How does a small protein hold on to a surface that is part grease and part polar? This site on corrinoid adenosyltransferase from Prevotellaceae mixes a phenylalanine and several valines with glutamates, serines and threonines. A binder has to cover the first group without stranding the second away from water.

Target sequence: MKIYTKNGDKGTTSLCGGHRVAKDDLRVEAYGTIDELNAHLGLLISFLNQDRNLHFTSLIHPLEHLQENLFVIGSVLSSYTETDQTLPVIAKCISEMEDSIDSWTAEIPPQSSFILPGGTVSAAQCHVCRTVCRRAERRIISLSHHVLLSPDILSFMNRLSDYFFVLSRYLNIKANECEKRWENTCK

Starting design, a 68-residue minibinder: GEERRRFEEKKAANKELVAAVVPLFPDEDLAFLKAQAESLRDGGSGHPPFLVAMIEVIDEVAEERRRQ

Folding the sequences together gives this model.
Amino acid sequence: MKIYTKNGDKGTTSLCGGHRVAKDDLRVEAYGTIDELNAHLGLLISFLNQDRNLHFTSLIHPLEHLQENLFVIGSVLSSYTETDQTLPVIAKCISEMEDSIDSWTAEIPPQSSFILPGGTVSAAQCHVCRTVCRRAERRIISLSHHVLLSPDILSFMNRLSDYFFVLSRYLNIKANECEKRWENTCK
Amino acid sequence: GEERRRFEEKKAANKELVAAVVPLFPDEDLAFLKAQAESLRDGGSGHPPFLVAMIEVIDEVAEERRRQ
């Protein structure tokens, strides 16, 4: 199959009507932002794989699972299918994210103000994922004013923002703990 | 061996995820989605069991629709 098509080369669009074109633009914005988020999440995973921190190896598969859910969500957003039906498999992933958030929060010290400013590369990339996730949510909200969407999609995006917020703090804390253990072991 | 078993286990789990949404799509959206999944699989996306699961479920739905 060819990677490209020549239909767009002429600088014209296939217009069906004013409202249909507007809905297509909103779908493209929502799907495109999800695709961008998924690429940023891929980069986060790459950084974590290279970090050599033992606490990060267990993060890889859950993050890859989030990429798969994002692909499914993106495909729904790009489709002409309109339904407000719940998506139990997506809801299950939301619950798994909540479990991770709770687990990391329990490991974050109550006085996290002692955490040095500035983040590791992985925590910084996690913040990028959070900001793109919030933009994707805004695009999906805009789309939801014109099409029926499963409520699990917006719930997923909202929870995913929380997930990246807590994860970025967790990554910084574990990087500091790893540094302290190295100093103690060597001495 | 173990790599094949792990691949098949991931594929089976991903089929559950994909089967929740693929049957909702009209035929032209399925064709587009399949082409995207095939392109990503062939380009080395890093998610081979997921993409294969997507393609297989799309094929199953398309075949079922042809019989109806």
């Amino acid at each position: 199959m060819k990677i490209y098509t020549k239909n767009g080369d002429k600088g014209t669009t296939s217009l069906c009507g004013g409202h249909r074109v507007a809905k297509d633009d909103l779908r493209v914005e929502a799907y495109g932002t999800i695709d961008e988020l998924n690429a940023h999440l891929g980069l986060l995973i790459s950084f974590l794989n290279q970090d050599r921190n033992l606490h990060f190896t267990s993060l890889i598969h859950p993050l890859e699972h989030l990429q798969e859910n994002l692909f499914v969500i993106g495909s729904v957003l790009s489709s002409y299918t309109e339904t407000d039906q719940t998506l139990p498999v997506i809801a299950k992933c939301i619950s798994e994210m909540e479990d991770s958030i709770d687990s990391w929060t329990a490991e974050i010290p109550p006085q996290s103000s002692f955490i040095l400013p500035g983040g590791t590369v992985s925590a910084a990339q996690c913040h990028v994922c959070r900001t793109v996730c919030r933009r994707a949510e805004r695009r999906i909200i805009s789309l939801s004013h014109h099409v029926l969407l499963s409520p699990d999609i917006l719930s997923f995006m909202n929870r995913l923002s929380d997930y990246f917020f807590v994860l970025s703090r967790y990554l910084n804390i574990k990087a500091n703990e790893c540094e302290k253990r190295w100093e103690n072991t060597c001495k | 061996g173990e790599e094949r078993r792990r691949f098949e286990e991931k594929k089976a789990a991903n089929k559950e995820l994909v089967a929740a949404v693929v049957p909702l799509f009209p035929d032209e959206d399925l064709a587009f989605l399949k082409a995207q999944a095939e392109s990503l699989r062939d380009g080395g996306s890093g998610h081979p069991p997921f993409l294969v699961a997507m393609i297989e479920v799309i094929d199953e739905v398309a075949e079922e629709r042809r019989r109806q």

At the outset, the binder's first helix lies against target V72, V76 and V89, the following loop meets target S75 and S79, and its second and third helices flank target F71. Every mutation below is in the binder, and each candidate is built on and compared with the best design so far. All structures and binding changes here are computational predictions, not experimental observations.

## Candidate 1: Two phenylalanines

What happens when F25L and F50K replace two aromatic rings?

Prediction: The pair is computed to be strongly unfavorable, and the binder cannot be placed reliably. Loop residue F25 had covered target S75, V76 and S79, while F50 in the third helix met target E68, F71 and V72. Lost ring surface or a charge beside nonpolar residues could be responsible.

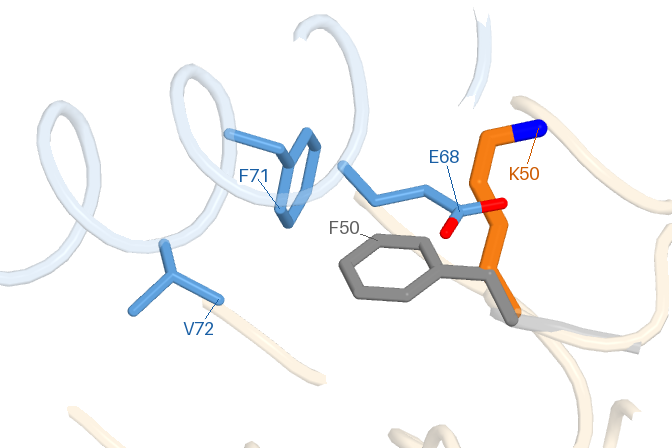
F50K overlaid on the earlier pose near target E68, F71 and V72, with the old side chain gray, the new one orange and target residues blue. Only one of the repeated predictions is pictured each time, with dashes for its possible hydrogen bonds; the text counts only contacts that most of the models share.

## Candidate 2: Asparagine and leucine

How does A37N fare alongside F50L?

Prediction: This combination is computed to be favorable and becomes the best design so far. L50 keeps target E68 and F71 but gives up V72. In the second helix, N37 grazes target F71, which binder L51 now also reaches. Binder L33 loses its contacts, and D29 its hydrogen bond to target S79. Packing around F71 may improve, though neither mutation can be credited alone.

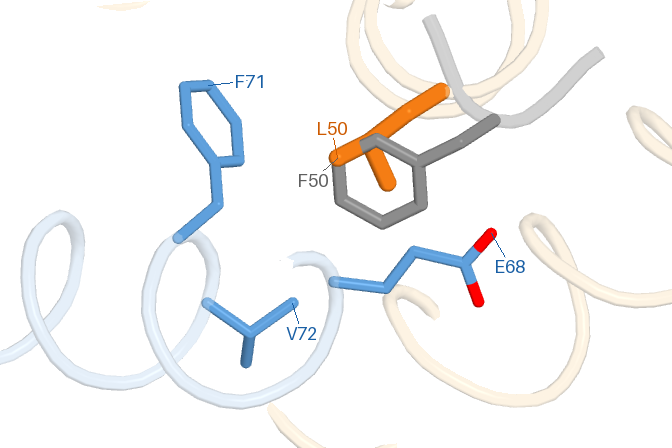
F50L beside target E68, F71 and V72.

## Candidate 3: Threonine and a returning ring

What if L40T accompanies a reversal, L50F?

Prediction: The result is computed to be very unfavorable. F50 regains target V72, and binder H47 adds packing, but T40 in the second helix and L51 both lose target F71. Threonine may be too short and polar to replace leucine here, or the returning ring may suit its neighbors less well.

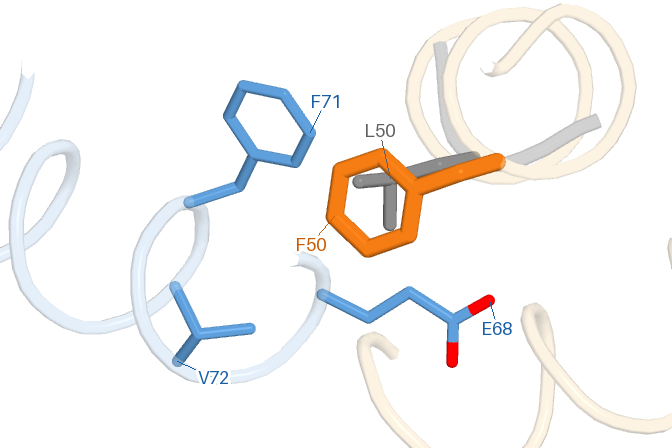
L50F with target E68, F71 and V72.

## Candidate 4: A ring in the third helix

What does M54F do on its own?

Prediction: It is computed to be favorable and is carried forward. Methionine only brushed target S75, whereas phenylalanine rests against both S75 and F71. A broad, rigid ring plausibly fills this space better, even though binder L40 and L51 lose F71 and H47 loses its hydrogen bond to target Q67.

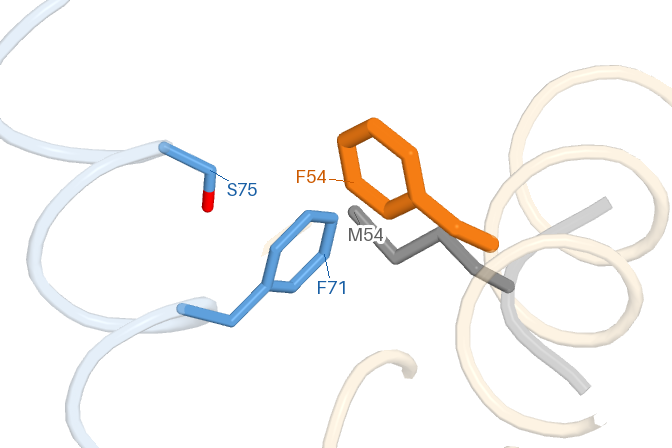
M54F next to target F71 and S75.

## Candidate 5: A charge on the first helix

Does A13E make a difference?

Prediction: The mutation is computed to be roughly neutral and is not kept. Neither alanine nor glutamate makes lasting contact with the target, so the charge probably sits in solvent.

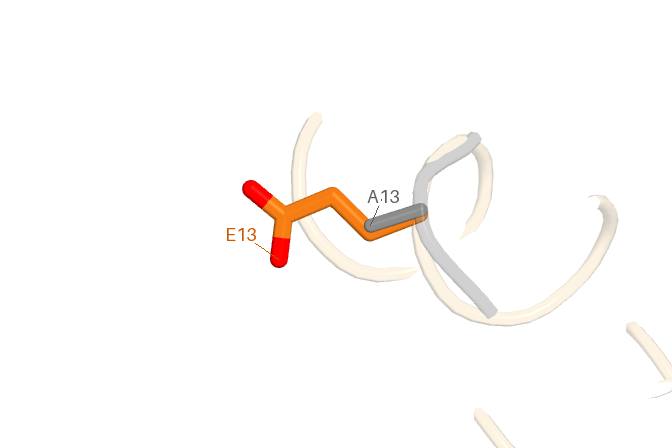
A13E, with no target residue close enough to draw.

## Candidate 6: Aspartate and glycine

What follows from N14D and L24G in the first helix?

Prediction: Together they are computed to be highly unfavorable, leaving no trustworthy binding arrangement. N14 had hydrogen-bonded to target E68, which aspartate would likely repel. L24 had lightly touched target T81, T83, Q85 and L87, and glycine could also loosen the helix end.

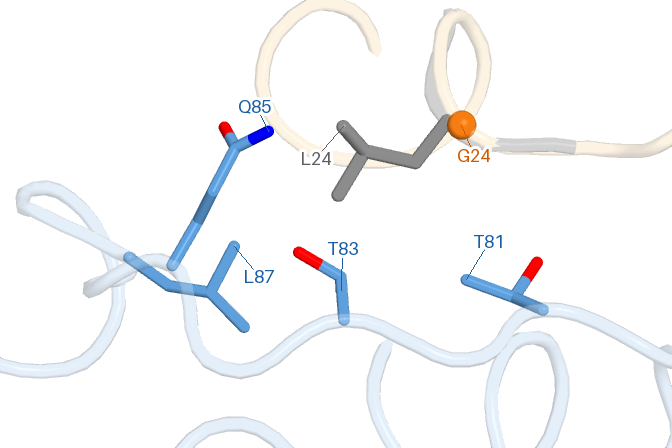
L24G superimposed on the earlier pose, near target T81, T83, Q85 and L87.

## Candidate 7: Neighboring acids

How do E28K and D29F affect the start of the second helix?

Prediction: They are computed to be markedly unfavorable. K28 loses glutamate's faint contact with target L15 and Y80. F29 still touches target S79, but gives up aspartate's packing on Y80 and its hydrogen bond to that residue's backbone. The missing bond is a plausible cause, since phenylalanine's side chain cannot replace it.

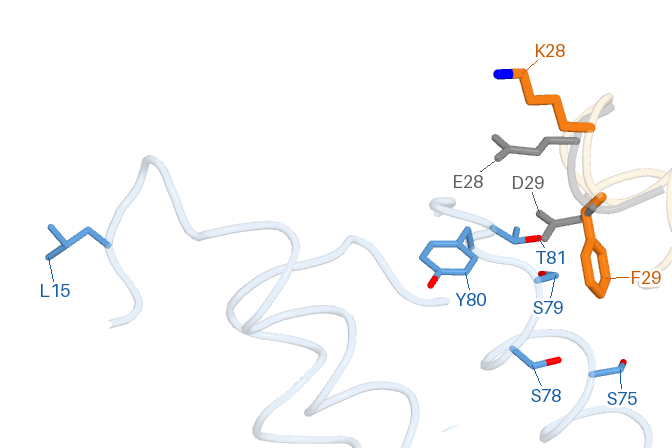
D29F and E28K near target L15, S79 and Y80.

## Candidate 8: Along the first helix

What is the effect of L17Q with V21I?

Prediction: The effect is computed to be strongly unfavorable, and the binder's position becomes uncertain. L17 had nestled against target E68, N69, V72 and V89, and V21 against target V72, V76 and L87. Glutamine brings a polar amide to this largely greasy strip, and isoleucine might crowd it.

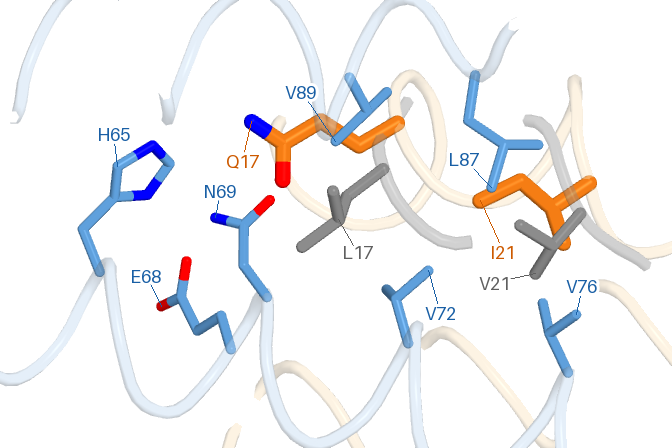
L17Q and V21I by target V72, V76, L87 and V89.

## Candidate 9: Two aromatic additions

What comes of L24F and L51Y together?

Prediction: They are computed to be about neutral and are set aside. The binder shifts, and F24, more engaged than leucine, meets target T83 and Q85 and hydrogen-bonds through its backbone to T81. Y51 reaches target F71, which L51 did not. Binder L40 and H47 recover contacts, while P26 loses target T81. Extra contacts alone do not guarantee a predicted gain.

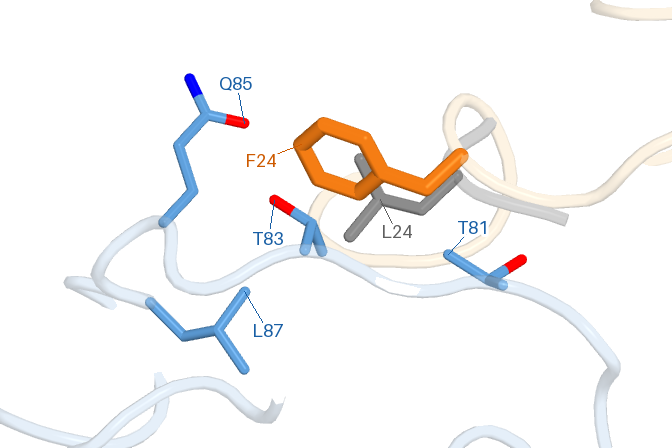
L24F among target T81, T83, Q85 and L87.

## Candidate 10: Glutamine and methionine

How does L17Q behave when paired with L24M?

Prediction: This pair is computed to be very unfavorable, with no dependable placement on the target. L24 had only light loop contacts to lose, whereas L17 sat against target V72 and V89. Two similar results involving L17Q suggest a need for a nonpolar side chain there, although it is never tested alone.

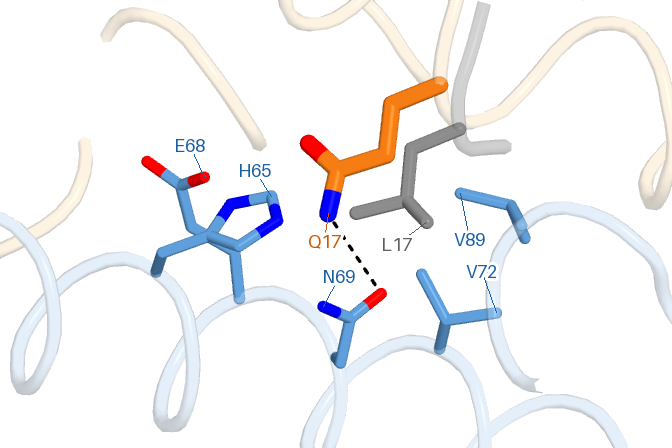
L17Q near target E68, N69, V72 and V89.

## Candidate 11: Around the first loop

What happens with L24F and P26S?

Prediction: The combination is computed to be highly unfavorable. F24 again forms a backbone hydrogen bond to target T81 and touches Q85. However, P26 had lain against target Y80 and T81, and serine merely skims T81. Since L24F was tolerated alongside L51Y, suspicion falls on losing the proline.

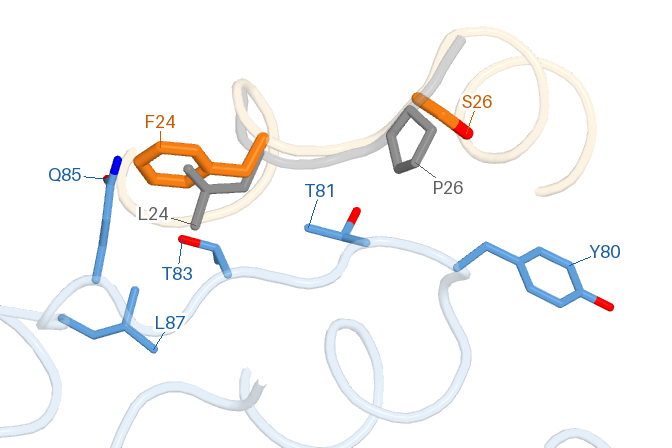
L24F and P26S beside target Y80, T81 and Q85.

## Candidate 12: Isoleucine and methionine

Where do V18I and F54M lead?

Prediction: They are computed to be markedly unfavorable. In the first helix, I18 only grazes target V72, as valine did. M54 keeps target F71 but loses S75, while binder L51 regains F71. This fits the earlier preference for phenylalanine at 54, though V18I may contribute.

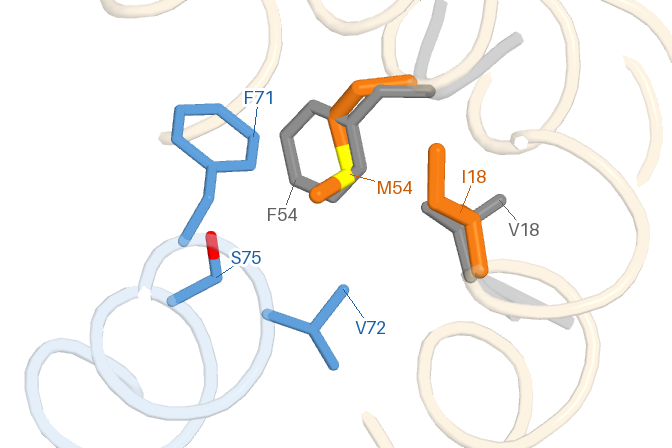
F54M and V18I with target F71, V72 and S75.

## Candidate 13: The loop proline

What does P26S do by itself?

Prediction: Alone, it is computed to be unfavorable, though less severely than with L24F. Serine again loses target Y80 and scarcely reaches T81, and binder L17 loses target N69. Proline probably supplies both a packing surface and stiffness that positions the loop.

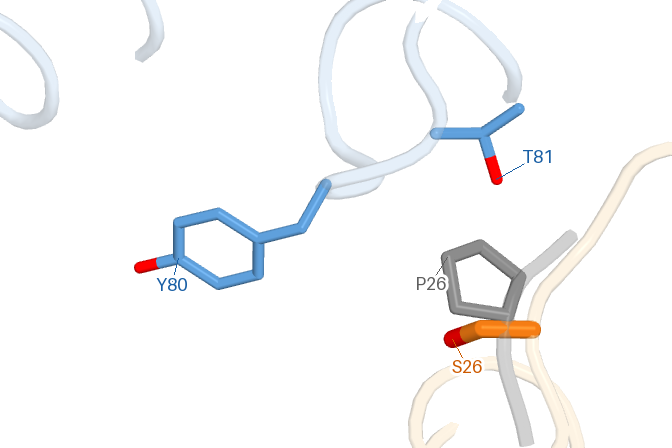
P26S next to target Y80 and T81.

## Candidate 14: Leucines in the second helix

How do E28L and F32L play out?

Prediction: The pair is computed to be strongly unfavorable. The binder shifts, with L28 leaving target L15 and Y80 for S75, and L32 reaching target Y31 where phenylalanine had no stable partner. Binder F25 and D27 gain loop contacts, but V21 loses target V76 and L87, and L17 loses N69. Disturbing the first helix's fit may outweigh the gains.

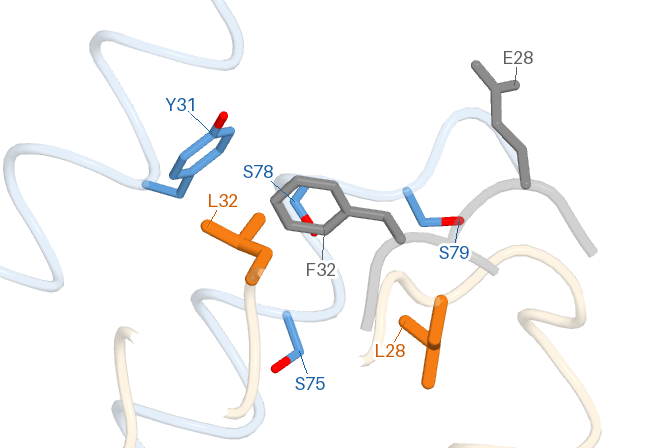
E28L and F32L near target Y31 and S75, with the old binder overlaid on the new pose.

## Candidate 15: Threonine in the loop

What is the consequence of F25T?

Prediction: This single mutation is computed to be very unfavorable, and no reliable complex emerges. Threonine likely cannot span target S75, V76 and S79 as phenylalanine did. Together with the earlier candidate containing F25L, this suggests that ring size matters here, beyond greasiness alone.

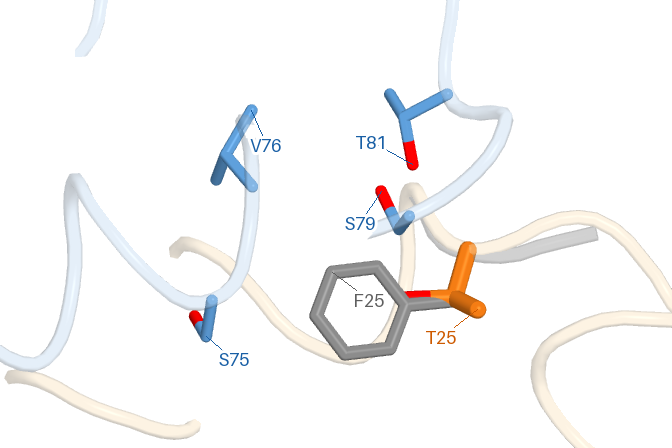
F25T laid onto the earlier pose beside target S75, V76 and S79.

## Candidate 16: Histidine and tyrosine

What happens when L33H joins L51Y?

Prediction: The pair is computed to be favorable and is kept. Neither leucine had a lasting target contact. As the binder shifts, H33 in the second helix settles against target C16 and S75 and hydrogen-bonds to S79, while Y51 meets target F71. Binder D29 and F32 also reach C16, and Q36 hydrogen-bonds to target Y31, though P26 loses T81. Histidine's polar ring seems suited to this serine-rich edge, but its contribution is not separated from tyrosine's.

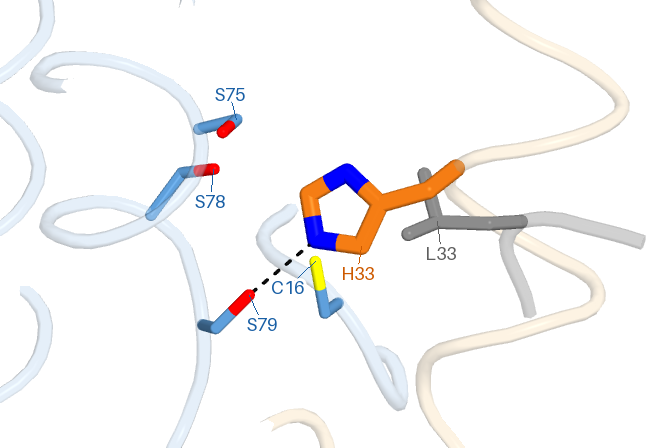
L33H with target C16, S75 and S79.

## What the target wants

The best design overall carries L33H, A37N, F50L, L51Y and M54F. It is computed to be far more favorable than the start, with a confidently modelled interface.

Final sequence: GEERRRFEEKKAANKELVAAVVPLFPDEDLAFHKAQNESLRDGGSGHPPLYVAFIEVIDEVAEERRRQ

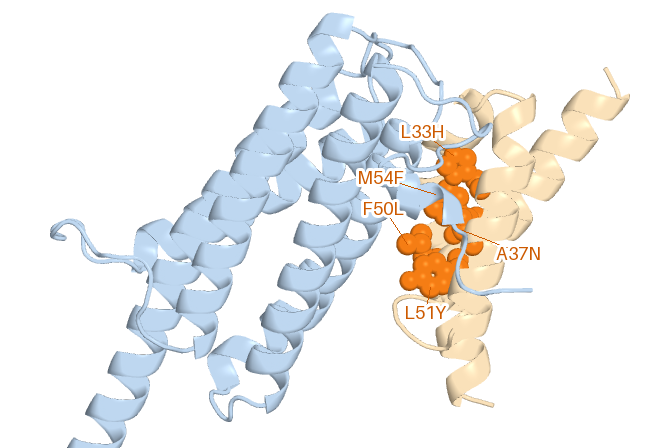
The final complex, with the target pale blue, the binder pale orange and side chains that differ from the start as orange spheres.

The predictions favor a nonpolar core. Binder L17 and V21 cover the target's V72, V76, L87 and V89, while F25 spans S75, V76 and S79 and P26 meets Y80. Binder N37, L40, L50, Y51 and F54 surround target F71. Single mutations give the clearest support for phenylalanine at 25 and 54 and proline at 26.

Around that core, the predictions favor matched polar partners. Binder K10 forms a salt bridge with target E68, and N14 hydrogen-bonds to it. Binder D29, H33, Q36 and H47 hydrogen-bond to the target's Y80 backbone, S79, Y31 and Q67, respectively.

They argue against shrinking F25 or replacing P26 with serine. More tentatively, since the evidence comes from paired mutations, they discourage polar residues at 17 and 40, an acid at 14, removing D29's hydrogen bond, and new contacts that pull the first helix off its greasy strip.